# Mutating a minibinder against an Oscillibacter DUF5348 domain-containing protein

Target sequence: MREGILIPDMQSGRADIHFSSDDCYGGLHCGTTMDIWLNEQWVPTRIEMDSRGWFLVGVQIETLWGQRVRIRW

Starting binder, 86 residues: QERLERLKRLFDEYAREHGLDEVARNFRRIAEIVTSPKILLYVILSNLFEVSGGSRSFLRLLRELLRVVPDDSDVREVVEAYIRRA

Here is the predicted structure of the unmutated complex.
């Protein structure tokens, strides 16, 4: 799995993961699974989109963008 | 680096002024990890846009940012994109 930062993609309107300098996952889809780093542990989750925007299922976070995540790439 | 520090101060001051302490803490954490000014702006502006909803104070911040960033930078394009969305 590869670790990165959850970011918005301004061009596509999709979510993405920034890994390093110019290296990104390449656009997330609804249902894409990942782990989020919360309270000093990796918590499995899934990204989805609804009328209010992108969100992570089953986790309580106040801000989405900038969260530390890891994904099978 | 001097530009990055100006950006950090401006966002931190905006967040404090508007009671957005969690956004400010998140930005400071991310800034320790991400060194690209463009990616940092994408993250912080997206978070601020989601909580501010295109308010007049957010538009005022965006205009202040345009005065600080160089005319020929990728950072300017990001700020201008958010002004168009508001």
């Amino acid at each position: 799995m590869r670790e990165g930062i959850l970011i918005p993609d301004m061009q596509s309107g999709r979510a993405d993961i920034h890994f390093s300098s110019d290296d990104c996952y390449g656009g997330l889809h609804c249902g894409t699974t990942m782990d989020i780093w919360l309270n000093e542990q990796w918590v499995p989750t899934r990204i989805e989109m609804d009328s209010r925007g992108w969100f992570l299922v089953g986790v309580q976070i106040e801000t989405l963008w900038g969260q530390r995540v890891r994904i099978r790439w | 680096q001097e530009r990055l520090e100006r950006l950090k101060r401006l966002f931190d001051e905006y967040a404090r002024e508007h009671g957005l302490d969690e956004v400010a803490r998140n930005f400071r954490r991310i800034a320790e990890i991400v060194t690209s000014p463009k990616i940092l702006l994408y993250v912080i502006l997206s978070n601020l846009f989601e909580v501010s909803g295109g308010s007049r104070s957010f538009l005022r911040l965006l205009r202040e940012l345009l005065r600080v960033v160089p005319d020929d930078s990728d950072v300017r394009e990001v700020v201008e994109a958010y002004i168009r969305r508001a």

The site on this DUF5348 domain-containing protein combines strands and loops. Target I5, I7, P8, M10 and W65 offer nonpolar surface, while target Q11, H18, E62, T63 and the backbone around W65 and G66 offer polar partners. The starting binder meets them with helices 2, 3 and 5.

Every structure and binding effect described here is a computational prediction, not a measurement. Each mutant is made from the parent sequence, the best design so far. Residues belong to the binder unless marked as the target's.

## I30L, Y42V, S46N and R85D

I30 touches target G66, S46 touches target P8 and W65, and Y42 and R85 lie against target M10. The predicted verdict on mutating all four is roughly neutral for binding, so the parent sequence stays. L30 adds target I5, V42 moves to target P8, N46 keeps the serine's partners, and D85 leaves the interface. Gains and losses may cancel.

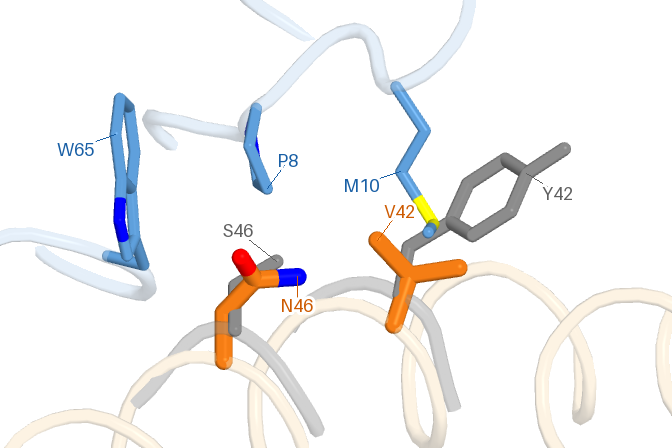
S46N and Y42V near target P8, M10 and W65, with old side chains gray, new ones orange and target residues blue. Each close-up shows one of several predicted models, with close polar atoms joined by dashes; the text follows the consensus of the predictions, so the two can differ.

## R29F

R29, on helix 2, hydrogen-bonds to the backbone of target G66. Carrying R29F, the binder is predicted to interact more strongly, and this becomes the parent sequence. F29 rests on target I5 and the pose shifts: E22 gains backbone hydrogen bonds to target E62 and T63, while E50 loses its bond to target W65. Either the nonpolar contact or the repositioning could supply the benefit.

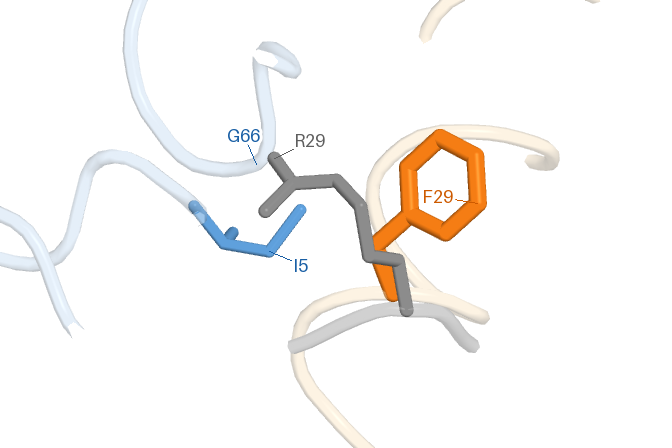
R29F near target I5 and G66, with the old binder laid onto the new pose.

## E22A, F29R and Y42A

E22 makes several hydrogen bonds but sits near the like charge of target E62. F29 touches target I5, and Y42 covers target P8 and M10. Following these mutations, the binder is expected to bind more strongly, and all three are kept.

The pose shifts again. A22 touches target E62, A42 touches target P8, R29 regains its backbone bond, and R25 forms a salt bridge with target E62. Trading repulsion for attraction is a plausible cause, though no mutation is isolated.

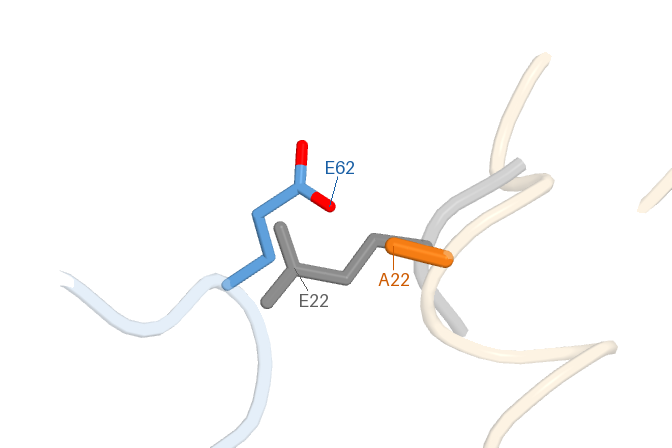
E22A beside target E62, with the old binder laid onto the new pose.

## R56P, A81M and Y82M

On helix 5, A81 grazes target M10 and Y82 rests against it; R56, on helix 4, has no lasting contact. Predicted affinity improves, and the mutant becomes the parent sequence. Both methionines meet target M10, M81 also reaches target Q11, and P56 stays off the interface. Flexible nonpolar chains may fit well around this loop, although the proline could also contribute.

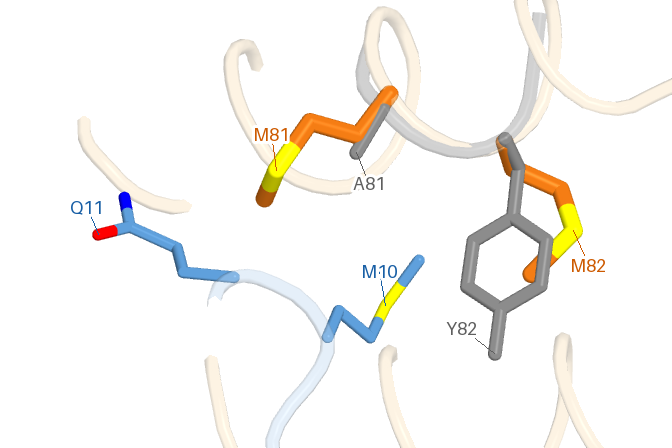
A81M and Y82M beside target M10 and Q11.

## V34A, I39E and N47V

V34 touches target I5, and I39 touches target H18. N47 lies against target T63 and W65, bonding to the latter's backbone. Upon mutation, the complex is predicted to form far less readily, and the mutant is dropped. No reliable pose emerges. Valine cannot make the asparagine's side-chain hydrogen bond, and glutamate puts charge at a packing position, so either might be responsible.

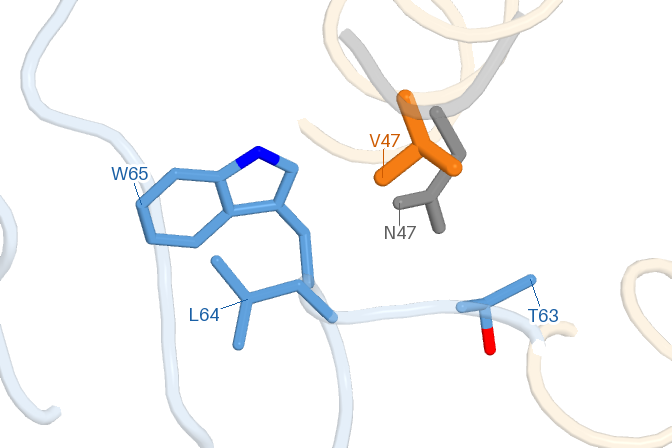
N47V near target T63, L64 and W65, with the mutant laid onto the earlier design's pose.

## N26Q, I39Y, V43T and S46T

N26 hydrogen-bonds to target T63 and W65. On helix 3, I39 touches target H18, V43 target I7 and W65, and S46 target P8 and W65. Should these mutations be adopted, the target is expected to be held far more weakly, so they are set aside.

Q26 loses the bond to target W65, T43 loses target I7, and the R25 salt bridge disappears, although Y39 reaches further across the target. A polar threonine on nonpolar surface may be part of the cost.

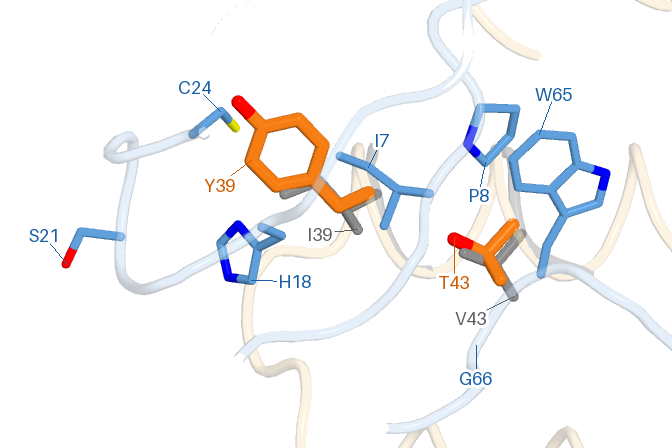
V43T and I39Y near target I7, H18, C24 and W65.

## R25K, I30L and A42F

R25 pairs with target E62, I30 touches target I5 and G66, and A42 touches target M10. The computed verdict is strongly destabilizing for binding, and the parent sequence stays. K25 keeps the charge but loses the salt bridge, L30 retains only target G66, and F42 merely brushes target P8. Shorter reach at 25 or awkward bulk at 42 could contribute.

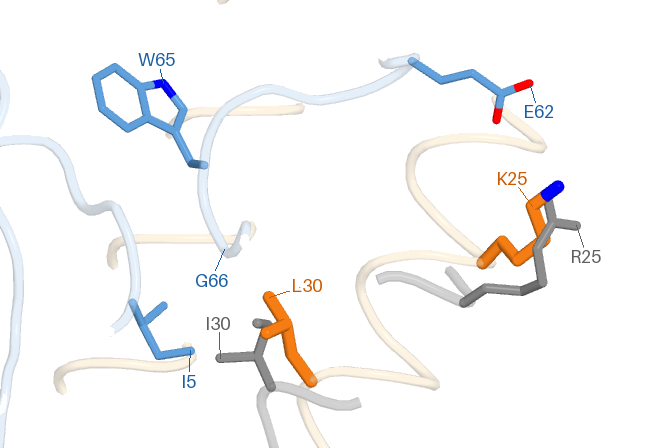
I30L and R25K near target I5, E62, W65 and G66.

## A22V, V34P, S46P and M82L

A22 touches target E62, V34 target I5, S46 target P8 and W65, and M82 target M10. Carrying these mutations, the binder has a far weaker predicted interaction and is discarded. It cannot be placed with confidence. Proline lacks a backbone hydrogen-bond donor, so P46 may distort helix 3.

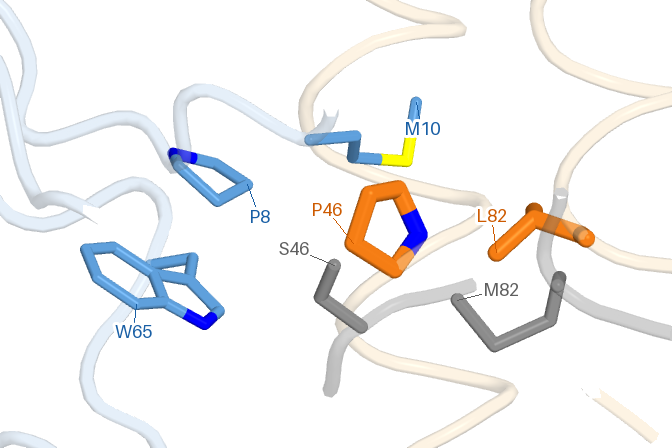
S46P and M82L near target P8, M10 and W65.

## A22E, A42Y, V75A and M82Y

A22 meets target E62, A42 and M82 meet target M10, and V75 has no stable target partner. Following these mutations, the binder is predicted to bind far more weakly, and none is kept. There is no dependable pose to explain why. Three mutations restore starting residues and may undo earlier gains, while V75A might loosen the binder's own packing.

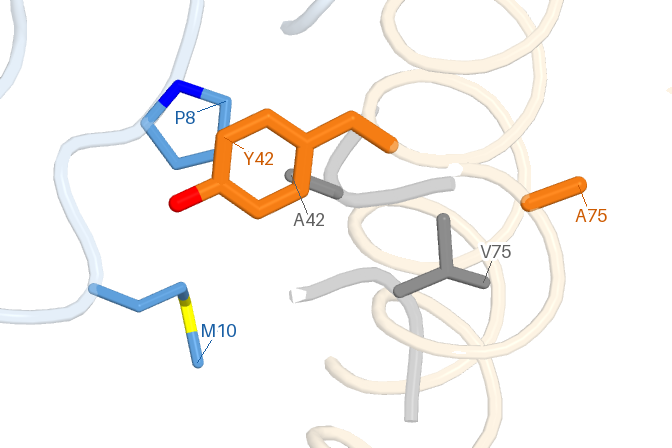
A42Y and V75A, shown with target P8 and M10.

## A15L, N26A, I33A and V34T

N26 hydrogen-bonds to target T63 and W65, and loop residue V34 touches target I5. A15 and I33 make no consistent contact. Modelled affinity improves, and all four mutations are carried forward.

A26 gives up the hydrogen bonds and touches target G66. The backbone of A33 now bonds to target H18, T34 rests against that histidine, and I39 gains target I7; L15 stays off the interface. A better fit around target H18 may outweigh the lost bonds.

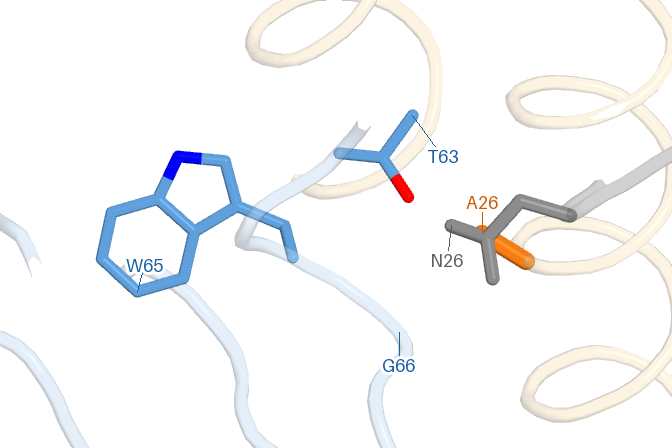
N26A near target T63, W65 and G66.

## A26M, R29N, N47R and E50F

A26 touches target G66, R29 and N47 bond to the target backbone, and E50 grazes target W65. Upon mutation, the complex is computed to form far less readily, leaving the parent sequence in place. No trustworthy pose results. Three larger side chains may crowd the region around target W65 and disrupt the backbone bonds.

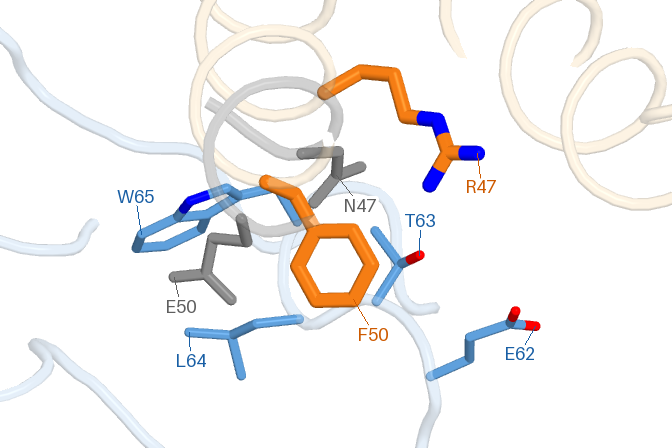
N47R and E50F near target E62, T63, L64 and W65.

## R29Q, S46F and E50R

R29 bonds to target G66, while S46 touches target W65 and E50 only brushes it. Should these mutations be adopted, the predicted hold on the target weakens, so they are dropped. Q29 keeps the bond and adds target I5, F46 covers target P8 and W65, and R50 bonds to the backbone of target W54. These contacts do not explain the decline.

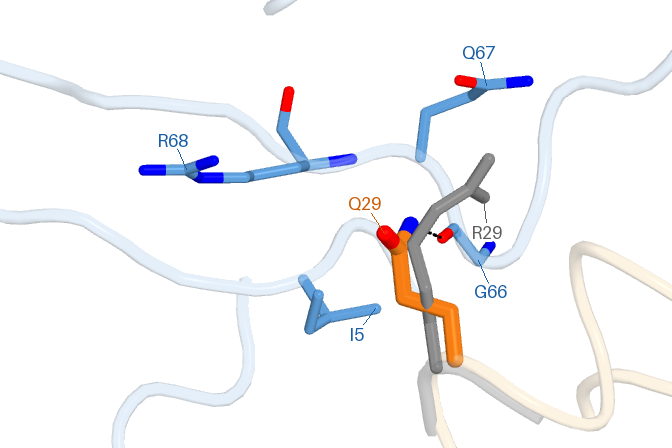
R29Q near target I5, G66, Q67 and R68.

## R3L, E17R and I30A

R3 and E17, on helix 1, have no regular target partners, and I30 touches target I5. The predicted verdict is stabilizing for binding, and this becomes the parent sequence. A30 hardly reaches target I5, but A33 takes up that contact, T34 hydrogen-bonds to target H18, and M81 regains target Q11. Less bulk may let helix 2 settle better, though L3 and R17 could act indirectly.

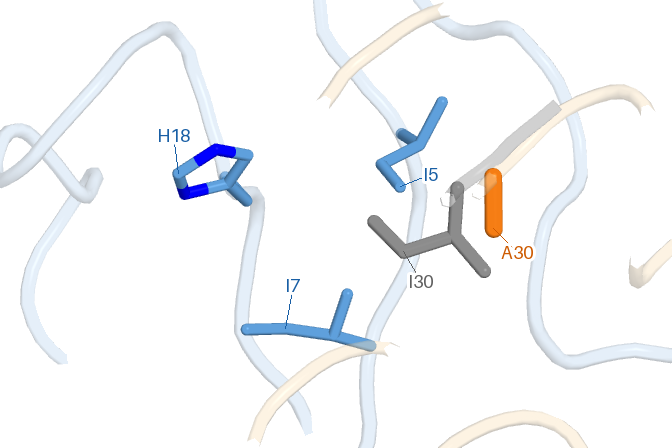
I30A near target I5, I7 and H18.

## R25I, R29M and A33G

R25 pairs with target E62, R29 bonds to target G66 and touches target Q67, and A33 meets target I5. Following these mutations, the binder is expected to bind more weakly, and the parent sequence stays. I25 loses contact, M29 retains only target Q67, and G33 skims the surface. Lost polar bonds and glycine's flexibility are both plausible costs.

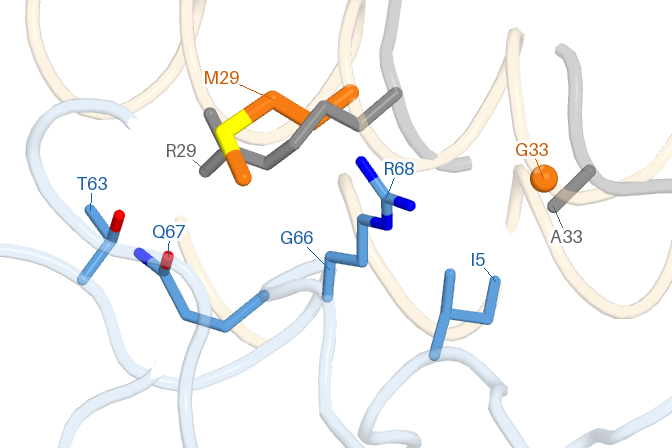
R29M and A33G near target I5, G66 and Q67.

## N47Q

N47 packs against target T63 and W65 and bonds to the backbone of W65. Predicted affinity after N47Q is greatly reduced, so asparagine stays. Q47 bonds to the backbone of target L64 and W65 and still touches target T63, but no longer packs against the tryptophan. Only a methylene has been added, which suggests that the amide's exact placement matters more than an additional hydrogen bond.

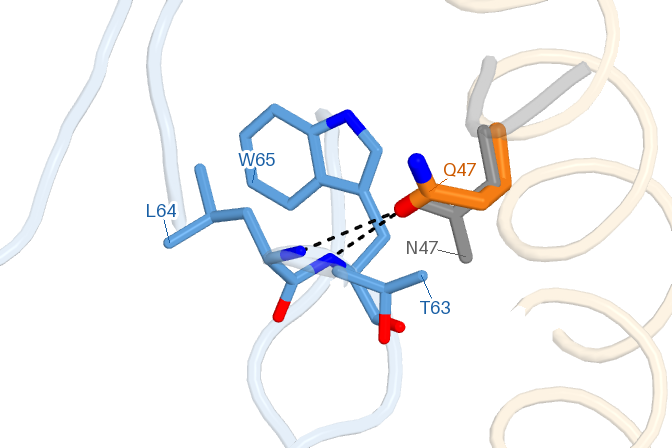
N47Q beside target T63, L64 and W65.

## R25T, A26N and E50Q

R25 pairs with target E62, A26 touches target T63, and E50 hydrogen-bonds to target W65. Upon mutation, the complex is predicted to form about as readily, and the parent sequence is retained. T25 and Q50 lose their predecessors' bonds, while N26 bonds to target T63 and W65. The restored asparagine may compensate for the losses.

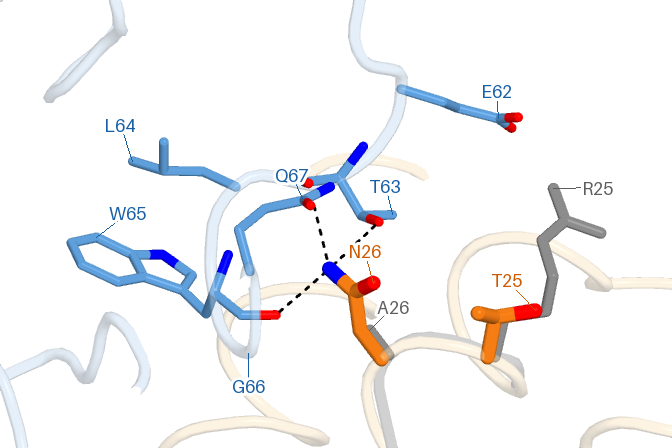
A26N and R25T near target E62, T63, W65 and G66.

## R25D, A26V and A33Y

Along helix 2, R25 pairs with target E62, A26 meets target T63, and A33 meets target I5. With these mutations, the target is expected to be held more weakly, and they are not kept. V26 broadens its contacts and Y33 bonds to the backbone of target E3 and F19, but the salt bridge goes and V43 loses target I7. The charge reversal may outweigh the additions.

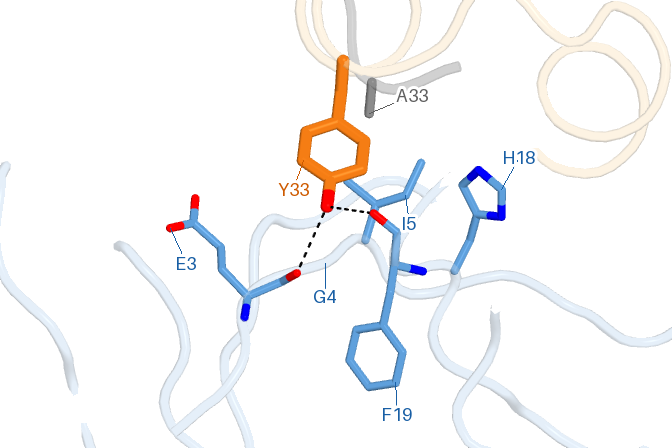
A33Y near target E3, G4, I5 and F19.

## A26R, R29L and N47H

A26 touches target T63, while R29 and N47 bond to the backbone of target G66 and W65, respectively. The computed verdict is destabilizing for binding, and the parent sequence stays. R26 gains a hydrogen bond to target Q67, but L29 disengages and H47 touches only target T63. Losing the grip on target W65 and G66 is a likely cause.

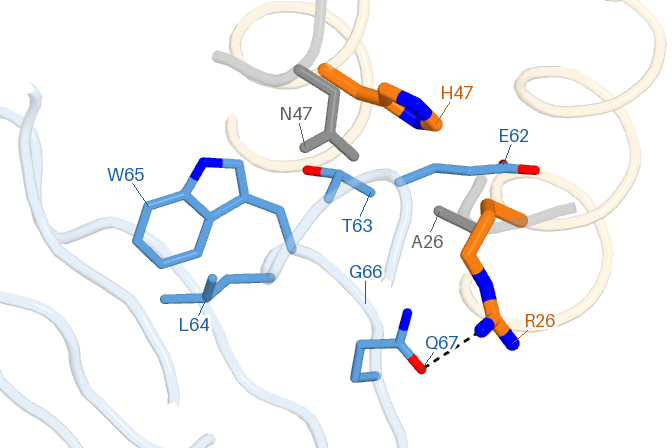
A26R and N47H near target T63, W65, G66 and Q67.

## A26L, I39V and S46P

A26 touches target T63, I39 target H18, and S46 target P8 and W65. Carrying these mutations, the binder is predicted to interact far more weakly and is set aside. No convincing pose emerges. Proline in helix 3 is again a suspect, although it is never tested alone.

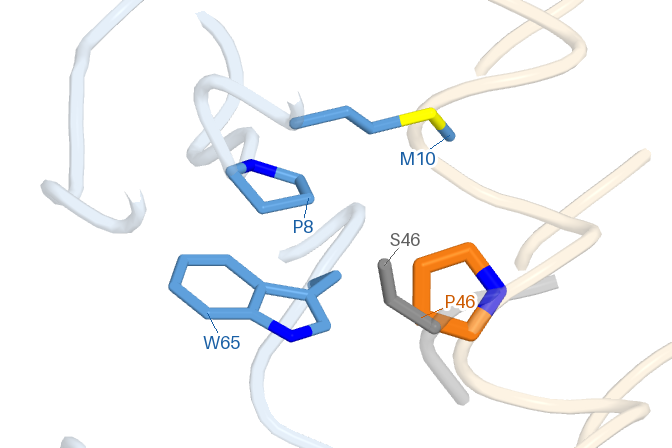
S46P near target P8, M10 and W65.

## The final design and what the target favors

Best sequence: QELLERLKRLFDEYLRRHGLDAVARAFRRAAEATTSPKILLAVILSNLFEVSGGSPSFLRLLRELLRVVPDDSDVREVVEMMIRRA

This design carries R3L, A15L, E17R, E22A, N26A, I30A, I33A, V34T, Y42A, R56P, A81M and Y82M. Its predicted binding is far better than the starting binder's, and its interface is modelled with confidence.

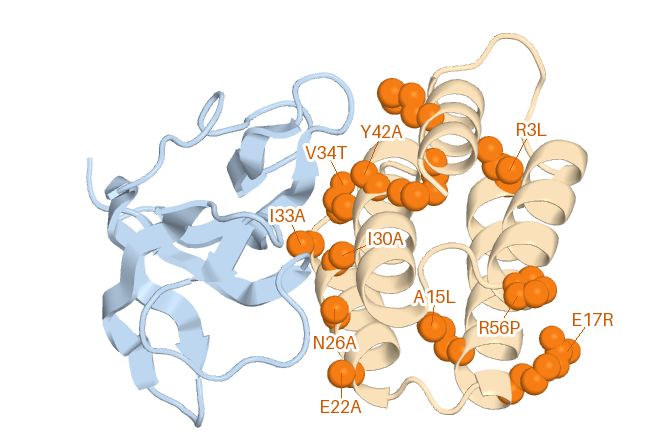
The final complex, with the target pale blue, the binder pale orange and side chains that differ from the start as orange spheres.

The predictions favor asparagine at 47, where it both packs against target W65 and bonds to its backbone. This is the clearest preference, since most others rest on combined mutations. Elsewhere on helix 3, they favor nonpolar I39 against target H18, V43 against target I7 and W65, and compact A42 and S46 against target P8. On helix 5, methionines at 81 and 82 suit target M10.

On helix 2, the predictions favor alanines at 22, 26, 30 and 33, followed by a loop threonine at 34 that bonds to target H18. Arginines at 25 and 29 reach target E62 and G66. There is some latitude: phenylalanine at 29 helps in the starting binder, and the bonds from R25 and E50 can be given up in a mutant that restores N26.

The predictions argue against replacing N47, even with glutamine. More tentatively, they disfavor proline at 46, acidic residues facing target E62, polar replacements at 39 and 43, and a return to aromatic bulk at 42.